Scientist: The target is 1,4-dihydroxy-2-naphthoyl-CoA hydrolase from Chlamydiia: MFLLGIEAMSFIYERIIRVQDTDATGVLYFANQLQISLEAFEEFMRMSGFSLTQMVEQRNFLLPIVHSEADYFLPITIGERVEVALNFTRIGTTSFTYSTELKREGELIGTASIVHVVYCPKRKQSQPIPEKLKSIIYKGEEK

The starting binder is a nanobody: DVQLVESGGGLVQPGGSLRLSCAASESLLDLGPMAWYRQGPGEQRELVAVIYVQGLAQYADSVKGRFTISRDNAKNMVYLLMSNLRPEDTAVYYCNRYGRGPWGQGTQVTVSS

Folding the sequences together gives this model.
Amino acid sequence: MFLLGIEAMSFIYERIIRVQDTDATGVLYFANQLQISLEAFEEFMRMSGFSLTQMVEQRNFLLPIVHSEADYFLPITIGERVEVALNFTRIGTTSFTYSTELKREGELIGTASIVHVVYCPKRKQSQPIPEKLKSIIYKGEEK
Amino acid sequence: DVQLVESGGGLVQPGGSLRLSCAASESLLDLGPMAWYRQGPGEQRELVAVIYVQGLAQYADSVKGRFTISRDNAKNMVYLLMSNLRPEDTAVYYCNRYGRGPWGQGTQVTVSS
């Protein structure tokens, strides 16, 4: 009848900024914004019933990262709580993109966008997103 | 094909409570996250609550503190406990695989004095 406009909530991943996440001034090190965003993705997958451990053990496909980007708006420091709102922003044939908004008490401190490719190690090439994975990451997309 | 059957709707006074049920024809563990959506008269379908396989729940702001989503994986049931109901909660409520079809017929909830 019409395009899929199915409403979905951002998946929220919370955590505390630790000493190991920061540079010498106690501010979140720029690269660790991407690491924290990947943590949110992995927690989402676990909470959705997808075992990354089994994916690696079965060696049917892997999910290498092929692109990432981030923007930095405000510093965040040791001991502060960050909320990471995760959304899937593009679902392609063999790849998908998720984006994160990192917030401190509702205030946006930064963003990230990460692209994964579904890779078949036996054939050494990309492959279509498996249906089980697609059913987990598909939510009201407009791409 | 998975089938999801909603039940438990009805007419209730403001401030009342109601529990919706959703029976799944397949294991909830295989279906992944489950959600309740609702559609009021002339409205678009909106997300009410989602429950993840491990039990984490998220709620729309309009229902936080009043609604509780739960799942019973052994019985293949998803529930929505609605408390302190308001006229604006009047809608057809749908249980769904968090936005993946198919959609059932839903169960009507009407909050009116």

With each chain numbered sequentially, not by an antibody scheme, where do they meet?

Colleague: The binder's framework lies along the target's N-terminal loop, from Ile6 to Met9. CDR2 covers a hydrophobic patch of target Phe11, Phe44 and Met47, CDR1 meets the adjacent Ser48, and CDR3 spans from the N-terminal loop to Ser135 and Tyr138. These structures, and every gain or loss in binding, are computed rather than measured.

Scientist: What happens with V50L and Y52Q in CDR2? Binder Val50 grazes target Met9, while Tyr52 rests against all three patch residues.

Colleague: The variant ranks far lower than the start and has no reliable pose. Losing an aromatic ring from a hydrophobic surface is a plausible cause, though the leucine may contribute.

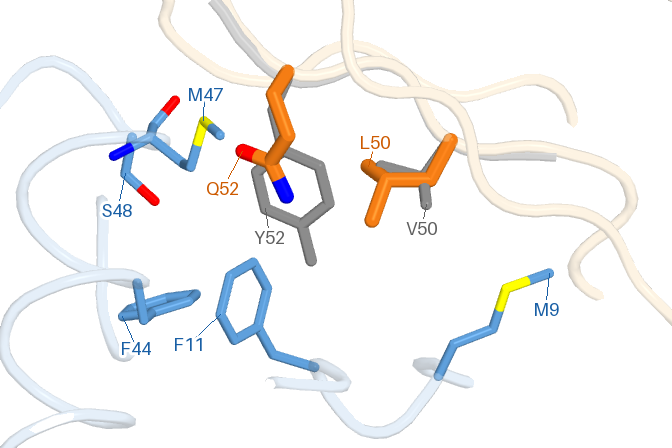
Y52Q and V50L are overlaid on the earlier pose, with old side chains gray, new ones orange, and target Met9, Phe11, Phe44 and Met47 blue. Each close-up shows one of several predicted models, with close polar atoms joined by dashes; the text goes by what most predictions agree on, which may be fewer bonds.

Scientist: And Y52P with Y98S? In CDR3, binder Tyr98 touches target Ala8 and Lys139 and hydrogen-bonds to the Met9 backbone.

Colleague: Predicted binding is much weaker, and the new contacts are uncertain. Two contacting rings disappear together, and proline may also distort CDR2.

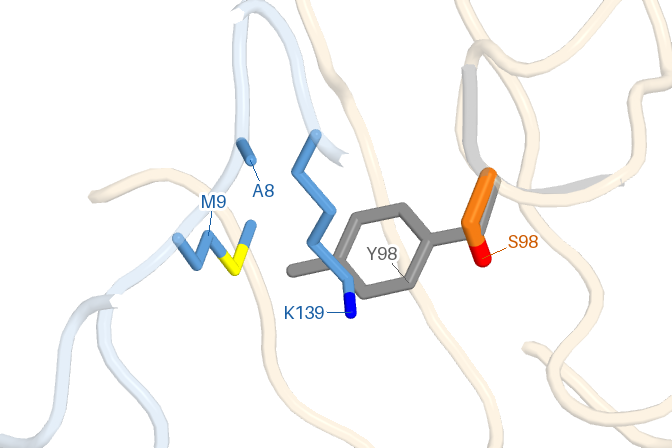
Y98S is overlaid on the earlier pose near target Ala8, Met9 and Lys139.

Scientist: What about P33S and G99R? Binder Pro33, in CDR1, sits against target Ser48, and Gly99, in CDR3, brushes target Ile6.

Colleague: The pair is expected to hurt badly. No dependable pose emerges, so I can only suggest that arginine crowds the interface or serine loosens CDR1.

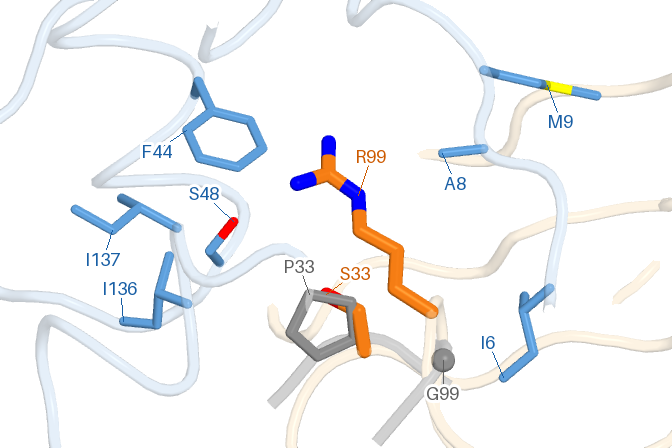
G99R and P33S appear with target Ile6, Met9, Phe44 and Ser48.

Scientist: Suppose Y52L replaces the ring on the patch, while G99N replaces that glycine.

Colleague: The modelled interaction gets much weaker, with no clear placement. Leucine is hydrophobic but may lack the necessary flat shape, or asparagine may fit poorly where there was no side chain.

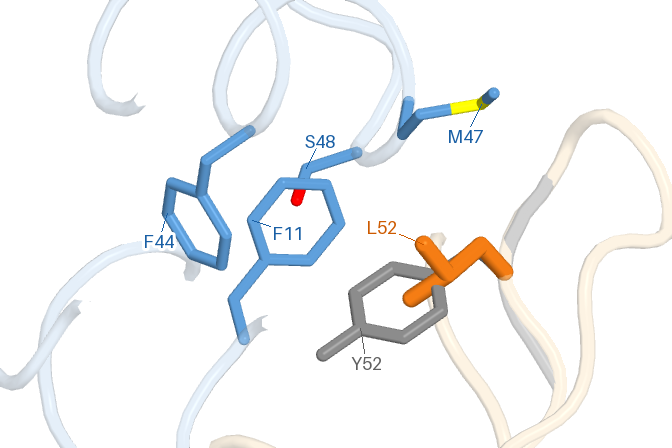
Y52L is overlaid on the earlier pose beside target Phe11, Phe44 and Met47.

Scientist: How does Y52R fare with R100Y? Binder Arg100, in CDR3, lies against target Ser135 and Tyr138.

Colleague: It ranks far lower, and its geometry is unresolved. A charge on the hydrophobic patch is probably costly, although this pair cannot separate the two effects.

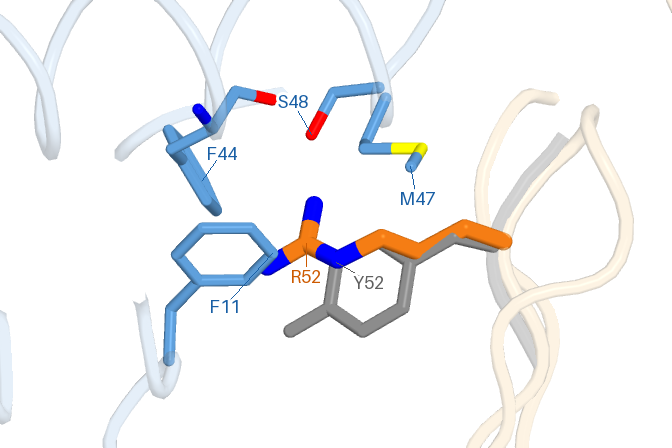
Y52R is overlaid on the earlier pose facing target Phe11, Phe44 and Met47.

Scientist: Take Q54E and Y98F. Binder Gln54, in CDR2, contacts target Met47, and Tyr98 has that bond to target Met9.

Colleague: They are predicted to be very harmful, leaving no trustworthy pose. Phenylalanine keeps the ring but lacks the hydrogen-bonding hydroxyl, and glutamate brings charge beside a methionine. Either could matter.

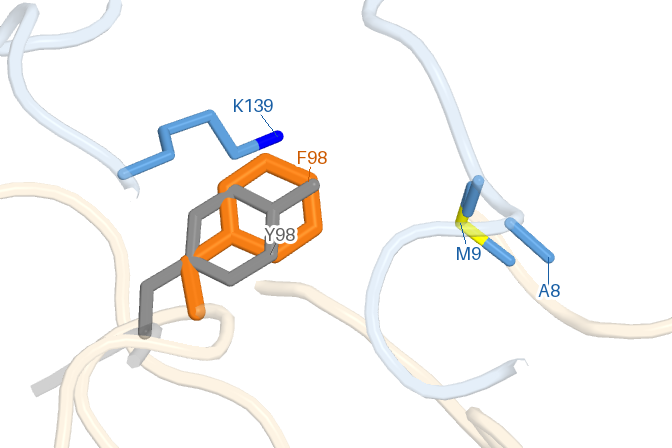
Y98F is shown with target Ala8, Met9 and Lys139.

Scientist: What of Y98V and R100Q, changing the binder side chains that reach target Ser135, Tyr138 and Lys139?

Colleague: Predicted binding is weaker. The new contacts cannot be assigned, but two smaller side chains may cover less of that surface.

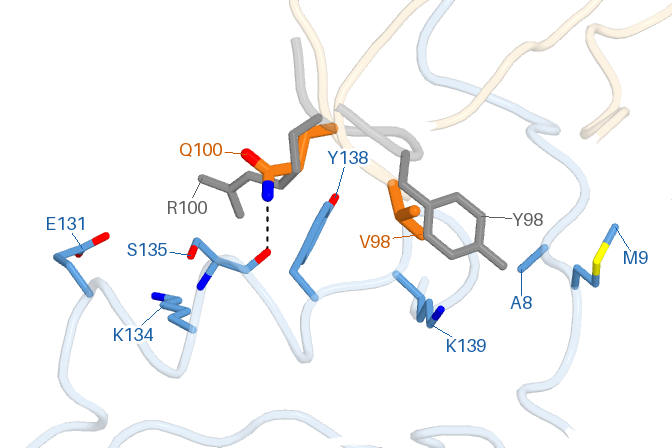
R100Q and Y98V appear with target Met9, Ser135, Tyr138 and Lys139.

Scientist: And Y52W with Y98R, replacing the binder's tyrosines at the patch and the N-terminal loop?

Colleague: That ranks far below the running best, still the starting design, and yields no convincing pose. Tryptophan may be too bulky for the patch, or arginine may sit badly near target Lys139.

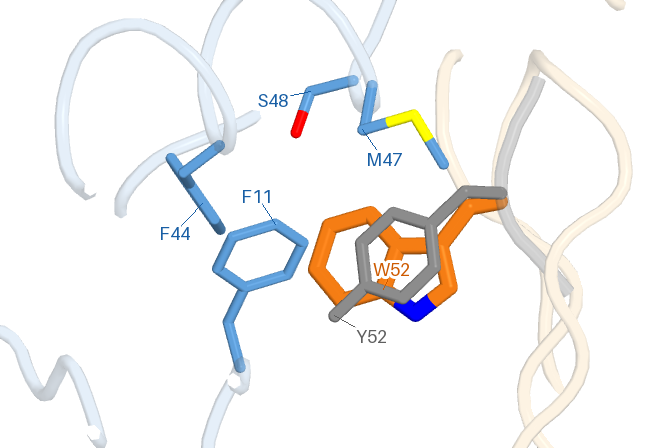
Y52W is shown beside target Phe11, Phe44, Met47 and Ser48.

Scientist: What if V50I, at the light contact with target Met9, accompanies R100Y, at target Ser135 and Tyr138?

Colleague: The modelled interaction gets stronger, and both substitutions enter the running best. Binder Ile50 now packs against target Met9, and Tyr100 touches Ser135 but not Tyr138. Elsewhere, binder Arg45 gains target Ile6 and binder Val53 gains target Gly49, while binder Leu47 loses its packing and hydrogen bond with target Glu7.

Isoleucine's extra carbon may fill a gap, though neither substitution is isolated. Since R100Y is acceptable here, Y52R looks the likelier cause of the earlier drop with that pair.

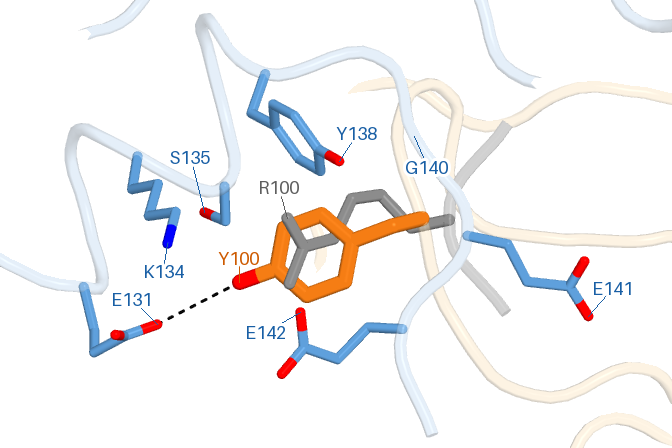
R100Y appears with target Lys134, Ser135 and Tyr138.

Scientist: From there, what do Q54A and G101M do? Binder Gln54 leans on target Met47, and Gly101, in CDR3, just reaches target Glu142.

Colleague: They are expected to hurt, and the pose is uncertain. Methionine may crowd CDR3 or restrict its backbone, though shortening the glutamine could also cost something.

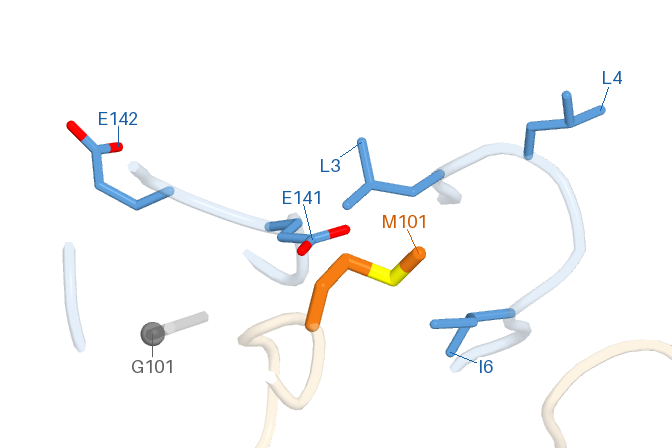
G101M is overlaid on the earlier pose near target Leu3, Leu4, Ile6 and Glu142.

Scientist: And P33N with Q54A, where the binder's proline meets target Ser48 and its glutamine meets Met47?

Colleague: Predicted binding is much stronger, so both are carried forward. Binder Asn33 keeps the packing against target Ser48 and adds a hydrogen bond. Binder Ala54 still touches target Met47, and their backbones now hydrogen-bond. Binder Tyr98 also shifts from target Lys139 to Leu3 and Tyr138.

The two new bonds plausibly secure the end of the target's helix, with the credit belonging to the pair. This also points toward G101M as the previous variant's problem.

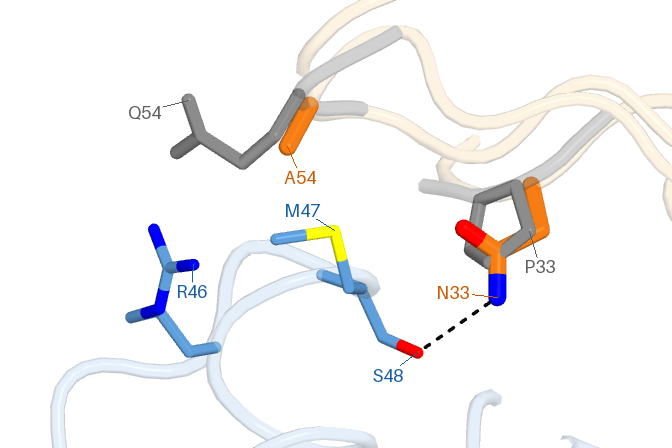
Q54A and P33N are shown with target Arg46, Met47 and Ser48.

Scientist: How about N33H and Y100Q? Binder Asn33 bonds to target Ser48, and Tyr100 rests on target Ser135.

Colleague: The variant ranks far lower and cannot be placed reliably. Histidine may miss asparagine's bonding geometry, and glutamine may lose the ring's packing.

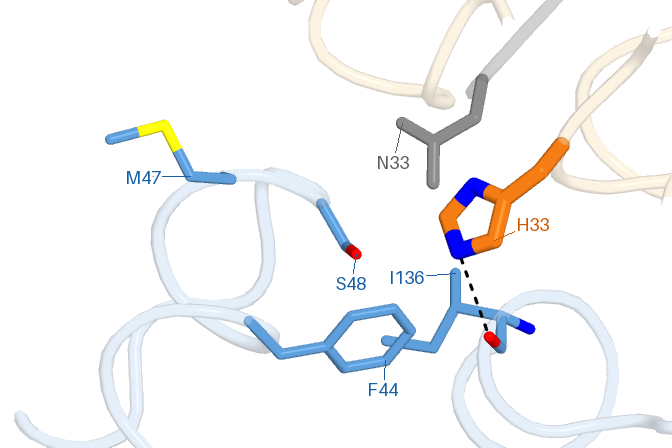
N33H appears beside target Phe44, Met47 and Ser48.

Scientist: Consider I50V and Y98E. Binder Ile50 presses on target Met9, while Tyr98 bonds to that residue's backbone and touches target Leu3 and Tyr138.

Colleague: Together they are predicted to be harmless, ranking about level, and the running best stays unchanged. Binder Val50 only grazes Met9, and Glu98 trades the tyrosine's contacts for a salt bridge with target Lys139. Binder Tyr37 and Leu47 gain hydrogen bonds to target Glu7, although binder Glu46 brings a like charge near it. The polar gains may offset the lost packing.

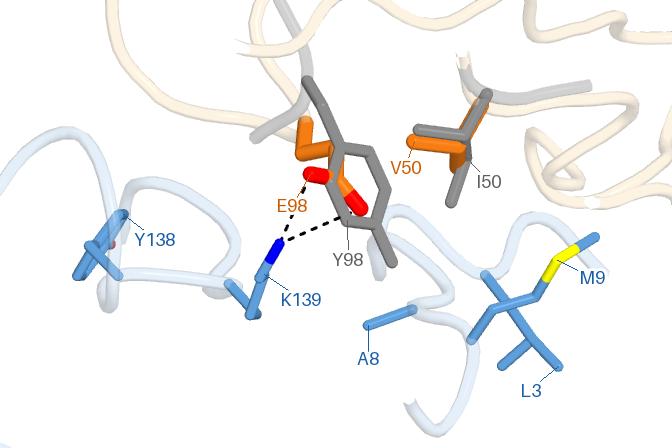
Y98E and I50V are shown with target Leu3, Met9, Tyr138 and Lys139.

Scientist: What about Y52F and G99F? Binder Tyr52 still covers the patch, and Gly99 now skims target Leu3 and Leu4.

Colleague: The modelled interaction gets far weaker, with no credible pose. Replacing glycine with a ring is the more drastic change and may cause crowding, but the tyrosine's hydroxyl could matter too.

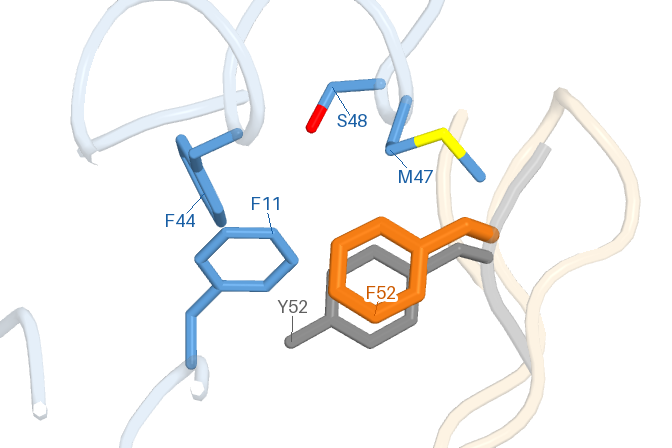
Y52F appears with target Phe11, Phe44, Met47 and Ser48.

Scientist: And L56A with G99P, at the same glycine? Binder Leu56, in CDR2, lies against target Phe11 and Met47.

Colleague: They are predicted to be very harmful, and the contacts are unresolved. Alanine probably uncovers part of the patch, while proline may force an unsuitable bend in CDR3.

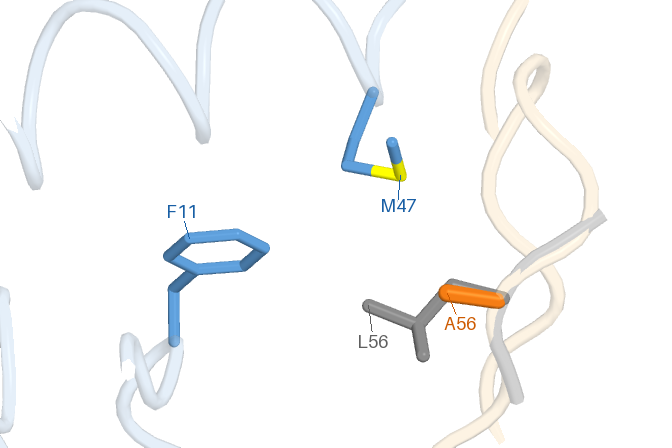
L56A is overlaid on the earlier pose beside target Phe11 and Met47.

Scientist: Which design ranks highest overall?

Colleague: The one carrying P33N, V50I, Q54A and R100Y. It ranks far above the start, with moderate confidence in its predicted interface.

Its sequence is: DVQLVESGGGLVQPGGSLRLSCAASESLLDLGNMAWYRQGPGEQRELVAIIYVAGLAQYADSVKGRFTISRDNAKNMVYLLMSNLRPEDTAVYYCNRYGYGPWGQGTQVTVSS

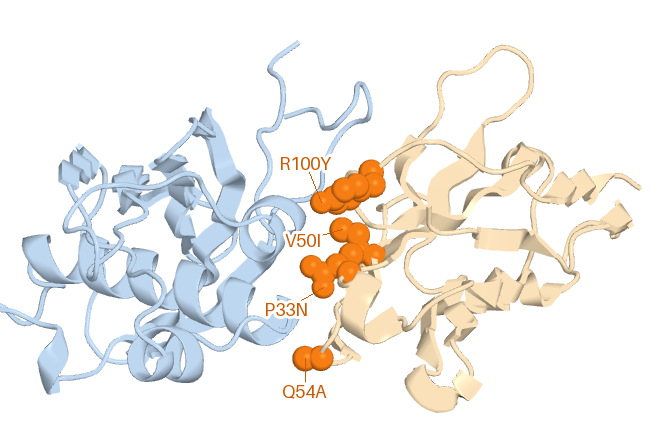
The final complex shows the target in pale blue and the binder in pale orange, with side chains that differ from the start as orange spheres.

Scientist: So what does this target want from a binder?

Colleague: The predictions favor hydrophobic cover for target Phe11, Phe44 and Met47, supplied by binder Tyr52 and Leu56. Beside that, they favor hydrogen bonds: binder Asn33 to target Ser48, and the backbones of binder Val53 and a small Ala54 to target Met47.

Along the target's N-terminal loop, binder Leu47 and Ile50 offer aliphatic packing to Met9, binder Tyr37, Arg45 and Trp103 surround Ile6, and binder Gln58 bonds to the Ser10 backbone. In CDR3, Tyr100 lies against target Ser135. Binder position 98 accepts tyrosine or, at least alongside Val50, a glutamate paired with target Lys139.

The predictions argue against replacing binder Tyr52 or Gly99, since every variant doing so ranks far lower. On thinner evidence, they discourage shrinking Leu56 or enlarging Gly101. All the substitutions come in pairs, so each preference at a single position remains an inference.